Q: The target is a DUF4440 domain-containing protein from Actinomycetes: MTLPDTLSTSEIDELEDRRYAAMVDADLDALEELLSDDVRYAHSNASVDSKASYLELLRNGTLVYHNLEHTTEAVVSRPGVVIVGGTMSGSIHMNGAAKTLNSRVAAVWVAEGERWRLLAFQPTPLPS

The starting minibinder is: DVYFVPLNLTKEERMEKMKRKAGDKVDRPKRLMKRARELIKEISKASGGNKELVEKLEKELKEVEESGDVSKMRDFIVELGEVLRKLRK

Folding the sequences together gives this model.
């Protein structure tokens, strides 16, 4: 069975909701399924993690998401690719230091086999 | 292009979203405590099997789990991460 070439609005909303829930739940099994093996995960401080290094931050307690809110402002769809533009805000601990997040974000989802997976995430901090 | 979500969600889609979010809320404490237990195992390995440390953390884990308070669970995970980071330096 092949995946459809694109995602409906509700399917995109569900994928984004599942990813953010997995982040605040430290649910590595869910993130393993949602992230492409080739993901490029950028953070607001311009650092970039691979799938393995991102999951390690959550696994070892270096990165803890306390709460996250997200919005979808725009969706660009092409066969096998969906780009979600929106916002992300909330609070975290990183290396034991409390931080707040408030960014406009781009999330790139791609069809891989039987699943859609996150291939890229790029926040741009909003001016304070 | 679609610029607004959930502007076009049907009633059924909104109900499924609410059901999913409710399920996440129910499962969240267990997911967080699973992470904490795995962290304690890593701390045990990094400390060379320091029994006093592990016993202290296991007691704290039990107290946090019994509280049912996800904020305390996240704070405990932060604490465990700090302990592990110090052991690996």
């Amino acid at each position: 069975m092949t995946l459809p070439d694109t995602l409906s609005t509700s399917e995109i909303d569900e994928l984004e909701d599942r990813r953010y829930a997995a982040m605040v739940d430290a649910d590595l099994d869910a993130l393993e399924e949602l992230l492409s093996d080739d993901v490029r995960y950028a953070h607001s401080n311009a650092s970039v993690d691979s799938k393995a290094s991102y999951l390690e931050l959550l696994r070892n307690g270096t990165l803890v998401y306390h709460n996250l809110e997200h919005t979808t402002e725009a969706v660009v769809s092409r066969p096998g690719v969906v780009i979600v533009g929106g916002t992300m805000s909330g609070s975290i601990h990183m290396n034991g230091a409390a931080k707040t997040l408030n960014s406009r974000v781009a999330a790139v989802w791609v069809a891989e086999g039987e699943r859609w997976r996150l291939l890229a995430f790029q926040p741009t901090p909003l001016p304070s | 292009d679609v610029y607004f979500v959930p502007l076009n969600l049907t009633k059924e889609e909104r109900m499924e979203k609410m059901k999913r979010k409710a399920g996440d809320k129910v499962d969240r404490p267990k997911r967080l405590m699973k992470r904490a237990r795995e962290l304690i195992k890593e701390i045990s390995k990094a400390s060379g099997g320091n029994k006093e440390l592990v016993e202290k953390l296991e007691k704290e884990l039990k107290e946090v789990e019994e509280s049912g308070d996800v904020s305390k669970m996240r704070d405990f995970i932060v604490e465990l991460g700090e302990v592990l980071r110090k052991l690996r330096k």

A: Every structure and verdict on binding here is computed rather than measured.

Q: Round 1 is Tyr3Trp, at a binder loop residue resting on target Ala74. What happens?

A: The edit is predicted to be neutral, so the starting design remains the reference, the one each round builds on. Tryptophan keeps that contact and adds packing and a backbone hydrogen bond with target Val75, while binder Leu7 reaches target Thr9. The contacts don't explain why this brings no gain.

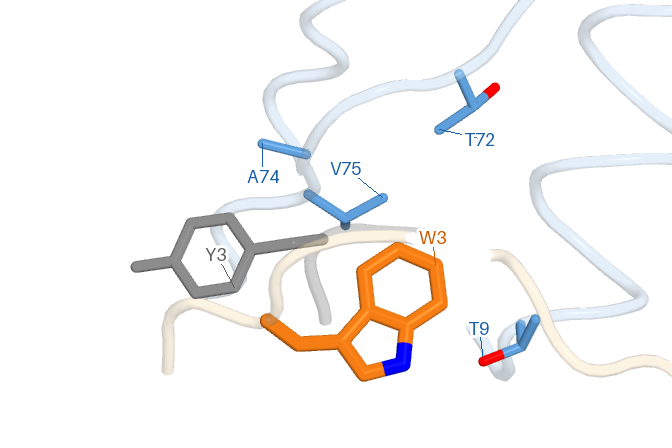
Tyr3Trp near target Ala74 and Val75, with the old binder laid onto the new pose, the old side chain gray, the new orange and target residues blue. In every panel, a dashed line is a polar contact in that particular model; some don't hold up in repeat predictions, and the text doesn't count them.

Q: Round 2 combines Arg28Gly, Arg31Glu and Leu84Ser. Both arginines, in helix 1, form salt bridges with target Asp25, and Arg31 also with target Asp27. Leu84, in helix 3, touches target Asn60.

A: Together they are expected to hurt badly, and no reliable pose emerges. Removing positive charges and placing a glutamate beside the aspartates plausibly turns attraction into repulsion, though no edit is isolated.

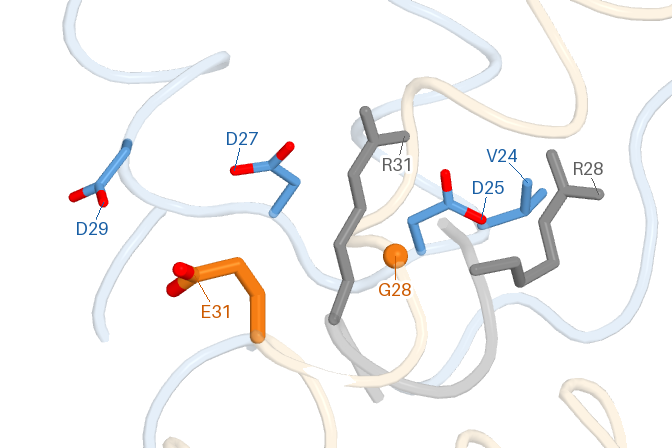
Arg31Glu and Arg28Gly near target Asp25 and Asp27, with the variant laid onto the earlier pose.

Q: What about Ile77Gln, where helix 3 lies against Val64 on a target strand?

A: This variant is predicted to bind much more weakly. Glutamine only grazes target Ala26, Gly61 and Val64, and binder Arg74 also loses its packing on that valine. A polar amide probably suits this hydrophobic spot poorly.

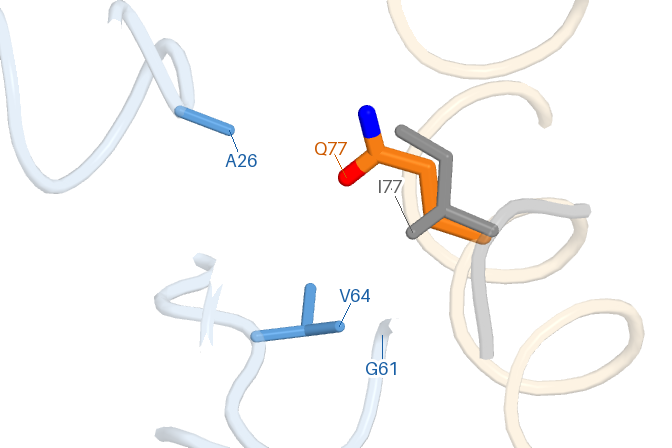
Ile77Gln beside target Ala26, Gly61 and Val64.

Q: Round 4 brings Arg20Ala, Glu42Arg and Arg74Ile. What do the old residues do, and how does the variant fare?

A: Binder Arg20 touches target Glu14 and pairs with target Asp17, while binder Glu42 pairs with target Arg59. Binder Arg74 hydrogen-bonds to the backbone of target Val24, Tyr65 and His66. Replacing all three is predicted to be strongly deleterious and leaves the pose uncertain. Lost salt bridges, lost hydrogen bonds and repulsion from target Arg59 could each contribute.

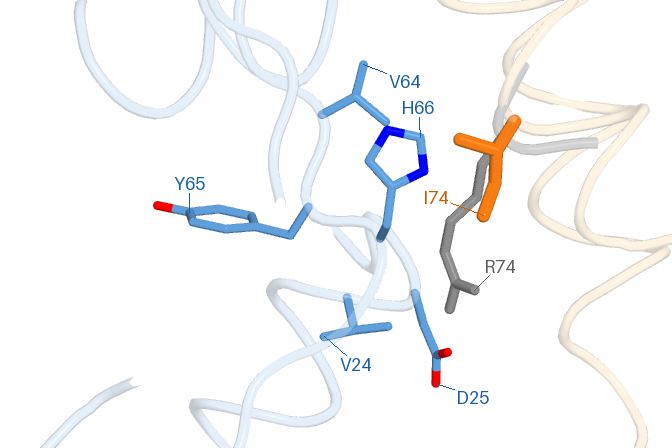
Arg74Ile with target Val24, Val64, Tyr65 and His66.

Q: And Arg31Ser, Arg74Leu and Leu84Val? The old residues meet the target's Asp25 and Asp27, its backbone around Tyr65, and its Asn60, respectively.

A: Much weaker binding is predicted, in a different pose. Binder Ser31 now touches target Arg59, binder Leu74 just brushes target Gly61 and Val64, and binder Val84 has no consistent partner. Losing the salt bridges and backbone hydrogen bonds together may remove what orients the binder.

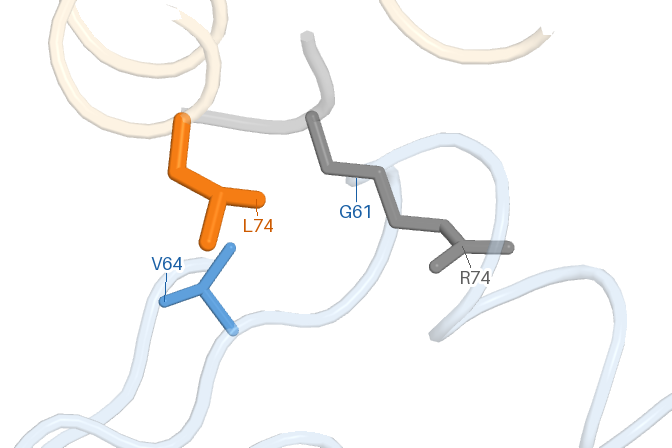
Arg74Leu near target Gly61 and Val64, with the old binder laid onto the new pose.

Q: Round 6 is Arg31Lys alone, at the residue bridging target Asp25 and Asp27.

A: That is expected to help, and the variant becomes the reference. Lysine keeps both salt bridges. Elsewhere, binder Leu7 gains packing on target Thr9 and Thr72, and binder Asp24 no longer sits close to the like-charged target Asp25. Lysine may supply the same charge while letting the binder settle more comfortably.

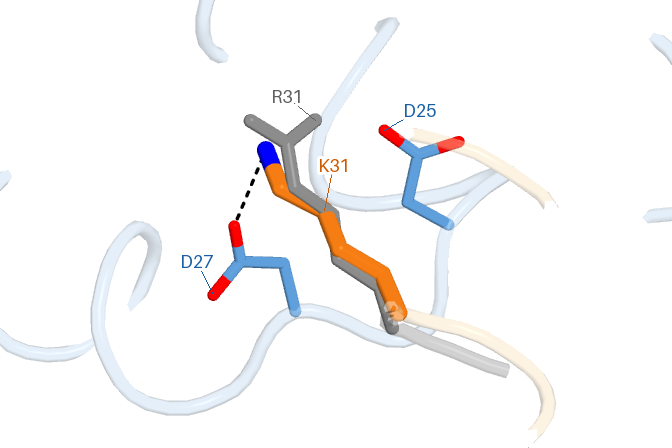
Arg31Lys facing target Asp25 and Asp27.

Q: How does Arg20Lys fare? This helix 1 arginine lies against target Glu14 and pairs with target Asp17.

A: It is predicted to be deleterious and is dropped. The lysine rests on target Arg18 instead, and binder Lys21 also loses its salbridge partner, target Asp17. Arginine's longer reach and broad charged tip seem to matter here.

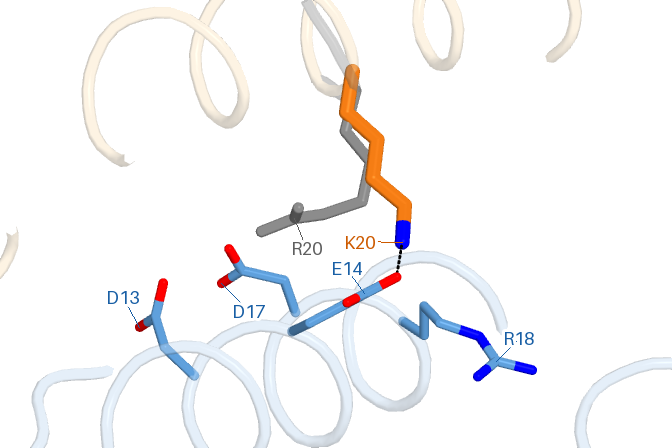
Arg20Lys among target Asp13, Glu14, Asp17 and Arg18.

Q: Next is Val5Asp, at a loop residue that skims target Glu73 and Val75 in the reference.

A: The prediction is neutral, so valine stays. Aspartate makes no lasting target contact, suggesting that this side chain contributes little.

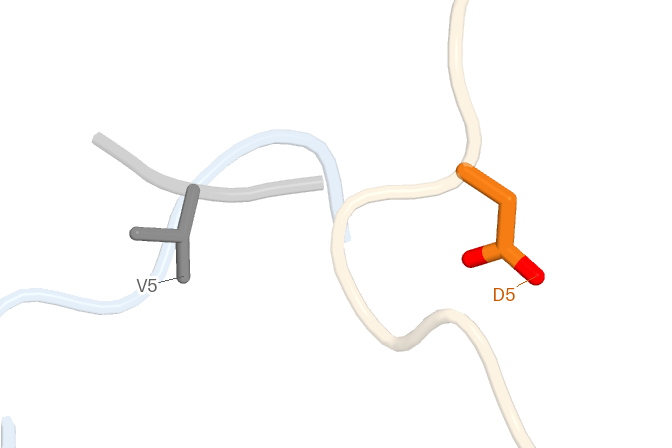
Val5Asp, with the old binder laid onto the new pose and no target residue near enough to draw.

Q: Round 9 is Ile77Leu, back at the contact with target Val64.

A: Little change is expected, and isoleucine is retained. Leucine touches target Gly61 and Val64 only lightly. Glutamine's contacts are similarly light, so the difference between them probably lies in leucine remaining hydrophobic.

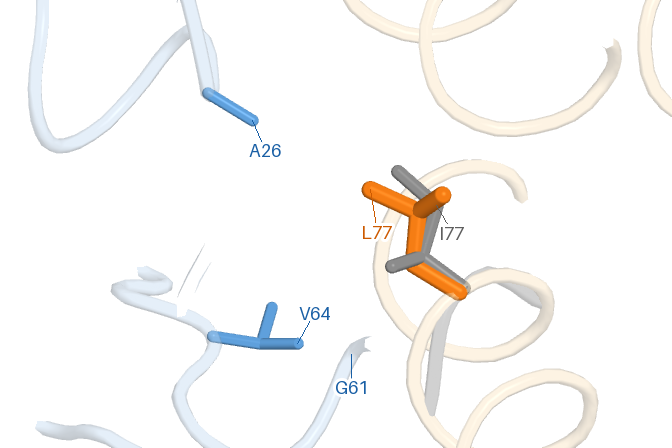
Ile77Leu beside target Ala26, Gly61 and Val64.

Q: What of Lys31Leu, replacing the lysine paired with target Asp25 and Asp27?

A: It is expected to hurt greatly. Leucine touches target Asp27, but both salt bridges vanish and the pose shifts. Binder Leu7 leaves target Asp13, and binder Leu9 and Glu13 lose their packing and hydrogen bond, respectively, with target Ser10. A positive charge here apparently helps hold even distant contacts in place.

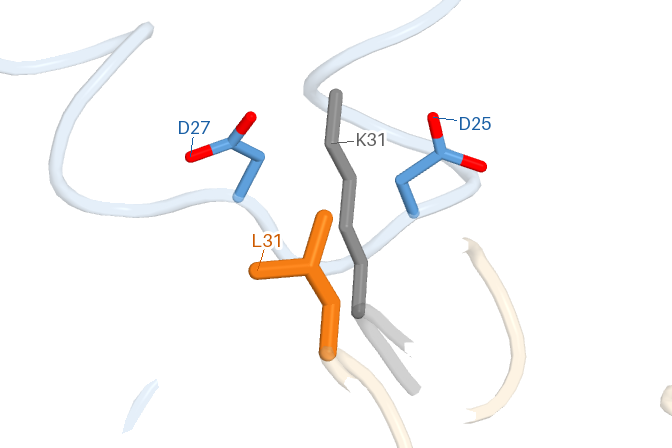
Lys31Leu facing target Asp25 and Asp27.

Q: Round 11 joins Arg28Val, Glu42Gln and Ile77Ala. The old residues supply salt bridges to target Asp25 and Arg59 and packing on target Val64.

A: The combination is predicted to bind far more weakly, with no dependable pose. Neutralizing both charges while shrinking a hydrophobic side chain likely removes too much support, but each edit's share is unknown.

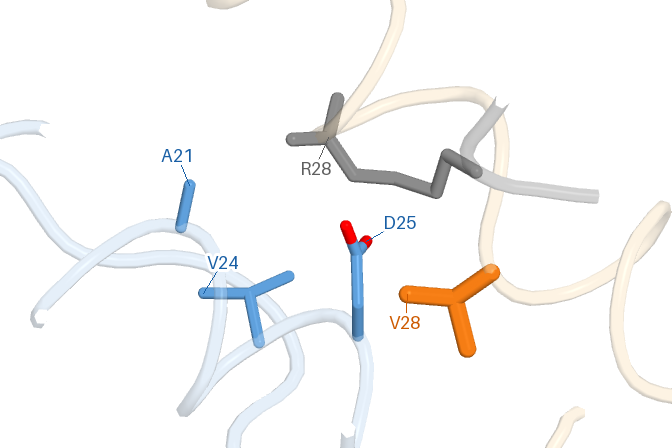
Arg28Val near target Ala21, Val24 and Asp25.

Q: And Tyr3Ile, Lys31Arg and Arg88Gln? In the reference, the tyrosine grazes target Val75 and Val76, the lysine bridges target Asp25 and Asp27, and the arginine sits near the like-charged target Arg59.

A: This set is predicted to be deleterious. Binder Ile3 brushes target Ala74 and Val75, binder Arg31 keeps both bridges, and binder Gln88 has no regular contact. Undoing round 6 could account for the decline, although the other edits may contribute.

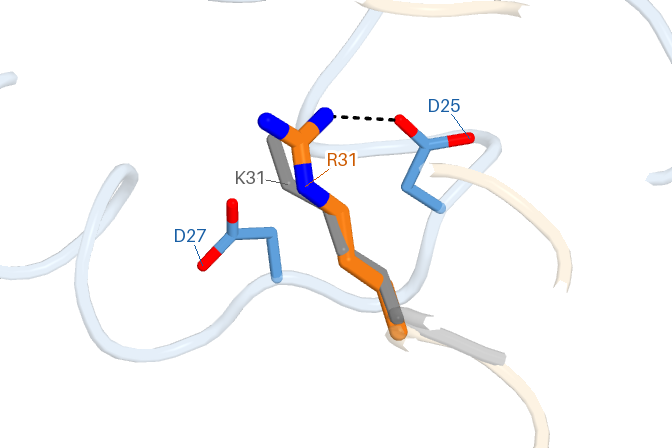
Lys31Arg with target Asp25 and Asp27.

Q: Round 13 is Arg20Tyr, Leu32Trp and Gly81Thr. The arginine engages target Glu14 and Asp17, the leucine rests on target Asp25, and the glycine, in helix 3, just reaches target Asn60 and Gly61.

A: Far weaker binding is expected, and the binder cannot be placed with confidence. Tyrosine cannot keep the salt bridge, and the two enlarged side chains may crowd the interface.

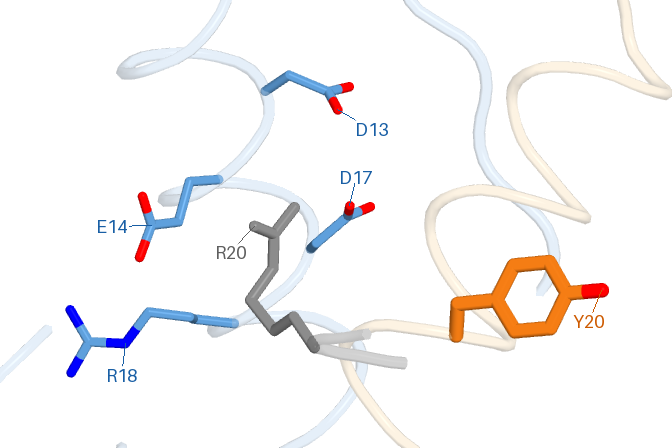
Arg20Tyr near target Glu14 and Asp17, with the variant laid onto the earlier pose.

Q: What does Lys21Arg do, at another helix 1 salt bridge to target Asp17?

A: It is predicted to be neutral and is not carried forward. Arginine keeps the bridge, while binder Lys17 loses its own to the same aspartate. These neighbors may be competing for one partner.

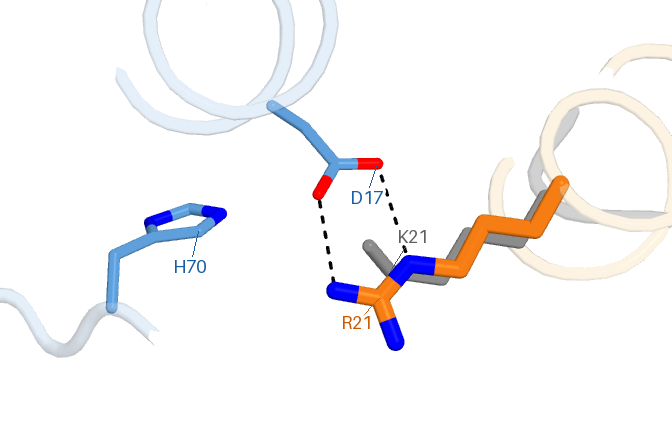
Lys21Arg with target Asp17 and His70.

Q: Round 15 combines Leu39Ala, Arg74Met and Arg85Tyr. The old residues contact the target's Asn60, its backbone at Val24, Tyr65 and His66, and its Asn95, respectively.

A: These are expected to hurt severely, and no clear pose results. Methionine's side chain cannot donate the hydrogen bonds that arginine does, which is one possible cause alongside altered packing at the other sites.

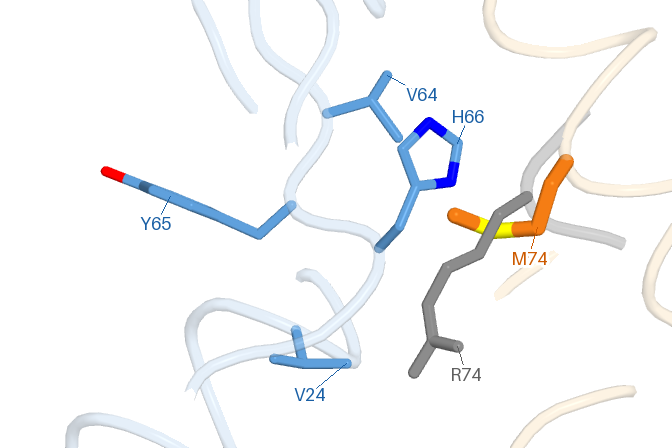
Arg74Met beside target Val24, Val64, Tyr65 and His66.

Q: How about Val5Asp, Arg35Tyr and Val78Leu? Binder Val5 skims target Glu73 and Val75, binder Arg35 lies on target Ala26 and Arg59, and binder Val78 sits against target Val64 and His93.

A: The prediction is strongly deleterious, with the pose unresolved. Val5Asp alone is predicted to be neutral, so suspicion falls on the other two edits, whose new shapes may fit poorly.

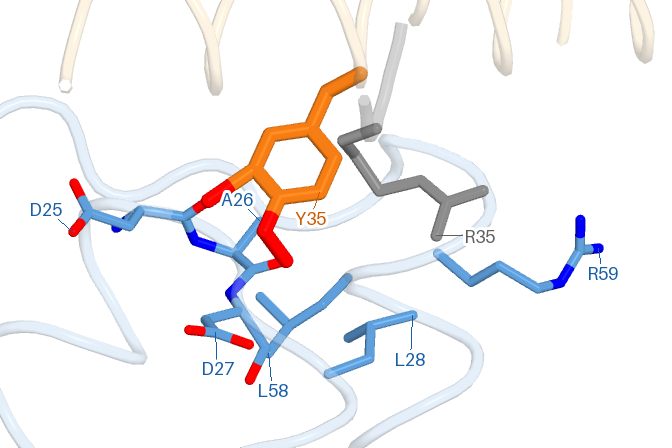
Arg35Tyr among target Ala26, Leu28 and Arg59.

Q: Round 17 is Asp24Tyr, Leu39Ile and Arg74His. The aspartate, in helix 1, hardly reaches target Ala21, the leucine touches target Asn60, and the arginine bonds to the backbone of target Val24, Tyr65 and His66.

A: This variant is predicted to bind more tightly and becomes the reference. Binder Tyr24 lies across Asp17, Arg18 and Ala21 on a target helix, and binder Ile39 keeps the contact with target Asn60. Binder His74 hydrogen-bonds to the backbone of target Val24 and Tyr65 while resting against target Val64 and His66.

Binder Arg20 gains a salt bridge to target Asp13, and binder Arg28 gains packing on target Val24. Target Arg59 loses both its bridge to binder Glu42 and its unfavorable closeness to binder Arg88. Tyrosine plausibly adds useful surface, while histidine preserves hydrogen bonding that isoleucine, leucine and methionine cannot offer. Still, no single edit can be credited.

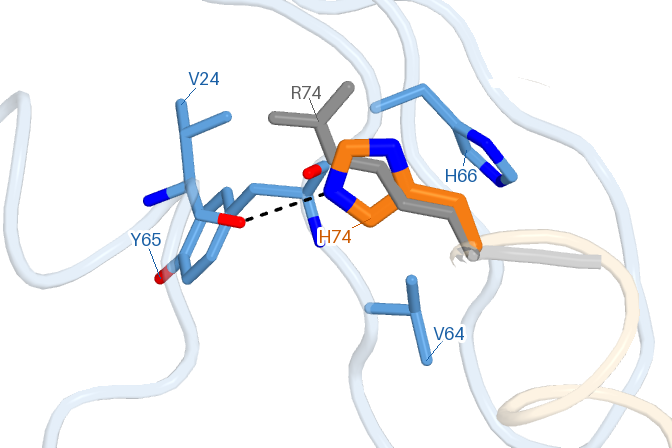
Arg74His with target Val24, Val64, Tyr65 and His66.

Q: Which design comes out best overall?

A: The round 17 design, which carries Asp24Tyr, Arg31Lys, Leu39Ile and Arg74His. It has a confidently modelled interface and is predicted to bind much more tightly than the start.

Its sequence is: DVYFVPLNLTKEERMEKMKRKAGYKVDRPKKLMKRAREIIKEISKASGGNKELVEKLEKELKEVEESGDVSKMHDFIVELGEVLRKLRK

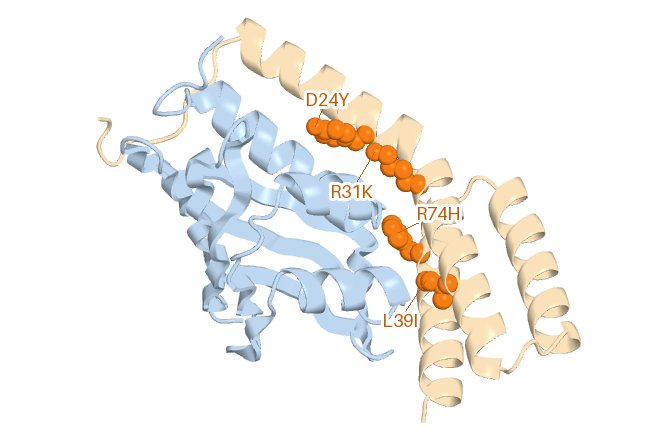
The whole final complex, with the target pale blue, the binder pale orange and side chains that differ from the start as orange spheres.

Q: So what does this target want from a binder?

A: The predictions favor positive charges along binder helix 1, facing the target's Asp13, Asp17, Asp25 and Asp27. Binder position 20 prefers arginine to lysine, whereas position 31 prefers lysine. Binder Arg28 and Arg35 also look worth keeping, though they change only in combinations, and the same caution applies to the apparent benefit of binder Tyr24.

On binder helix 3, they favor a hydrogen-bond donor such as histidine or arginine at position 74, again judging from combined edits, and isoleucine or leucine at 77 beside target Val64. Binder loop positions 3 and 5 tolerate the single edits tried, without gain. The predictions argue against removing the positive charges that face the target's aspartates, putting a polar residue at 77 or, less certainly, a purely hydrophobic one at 74.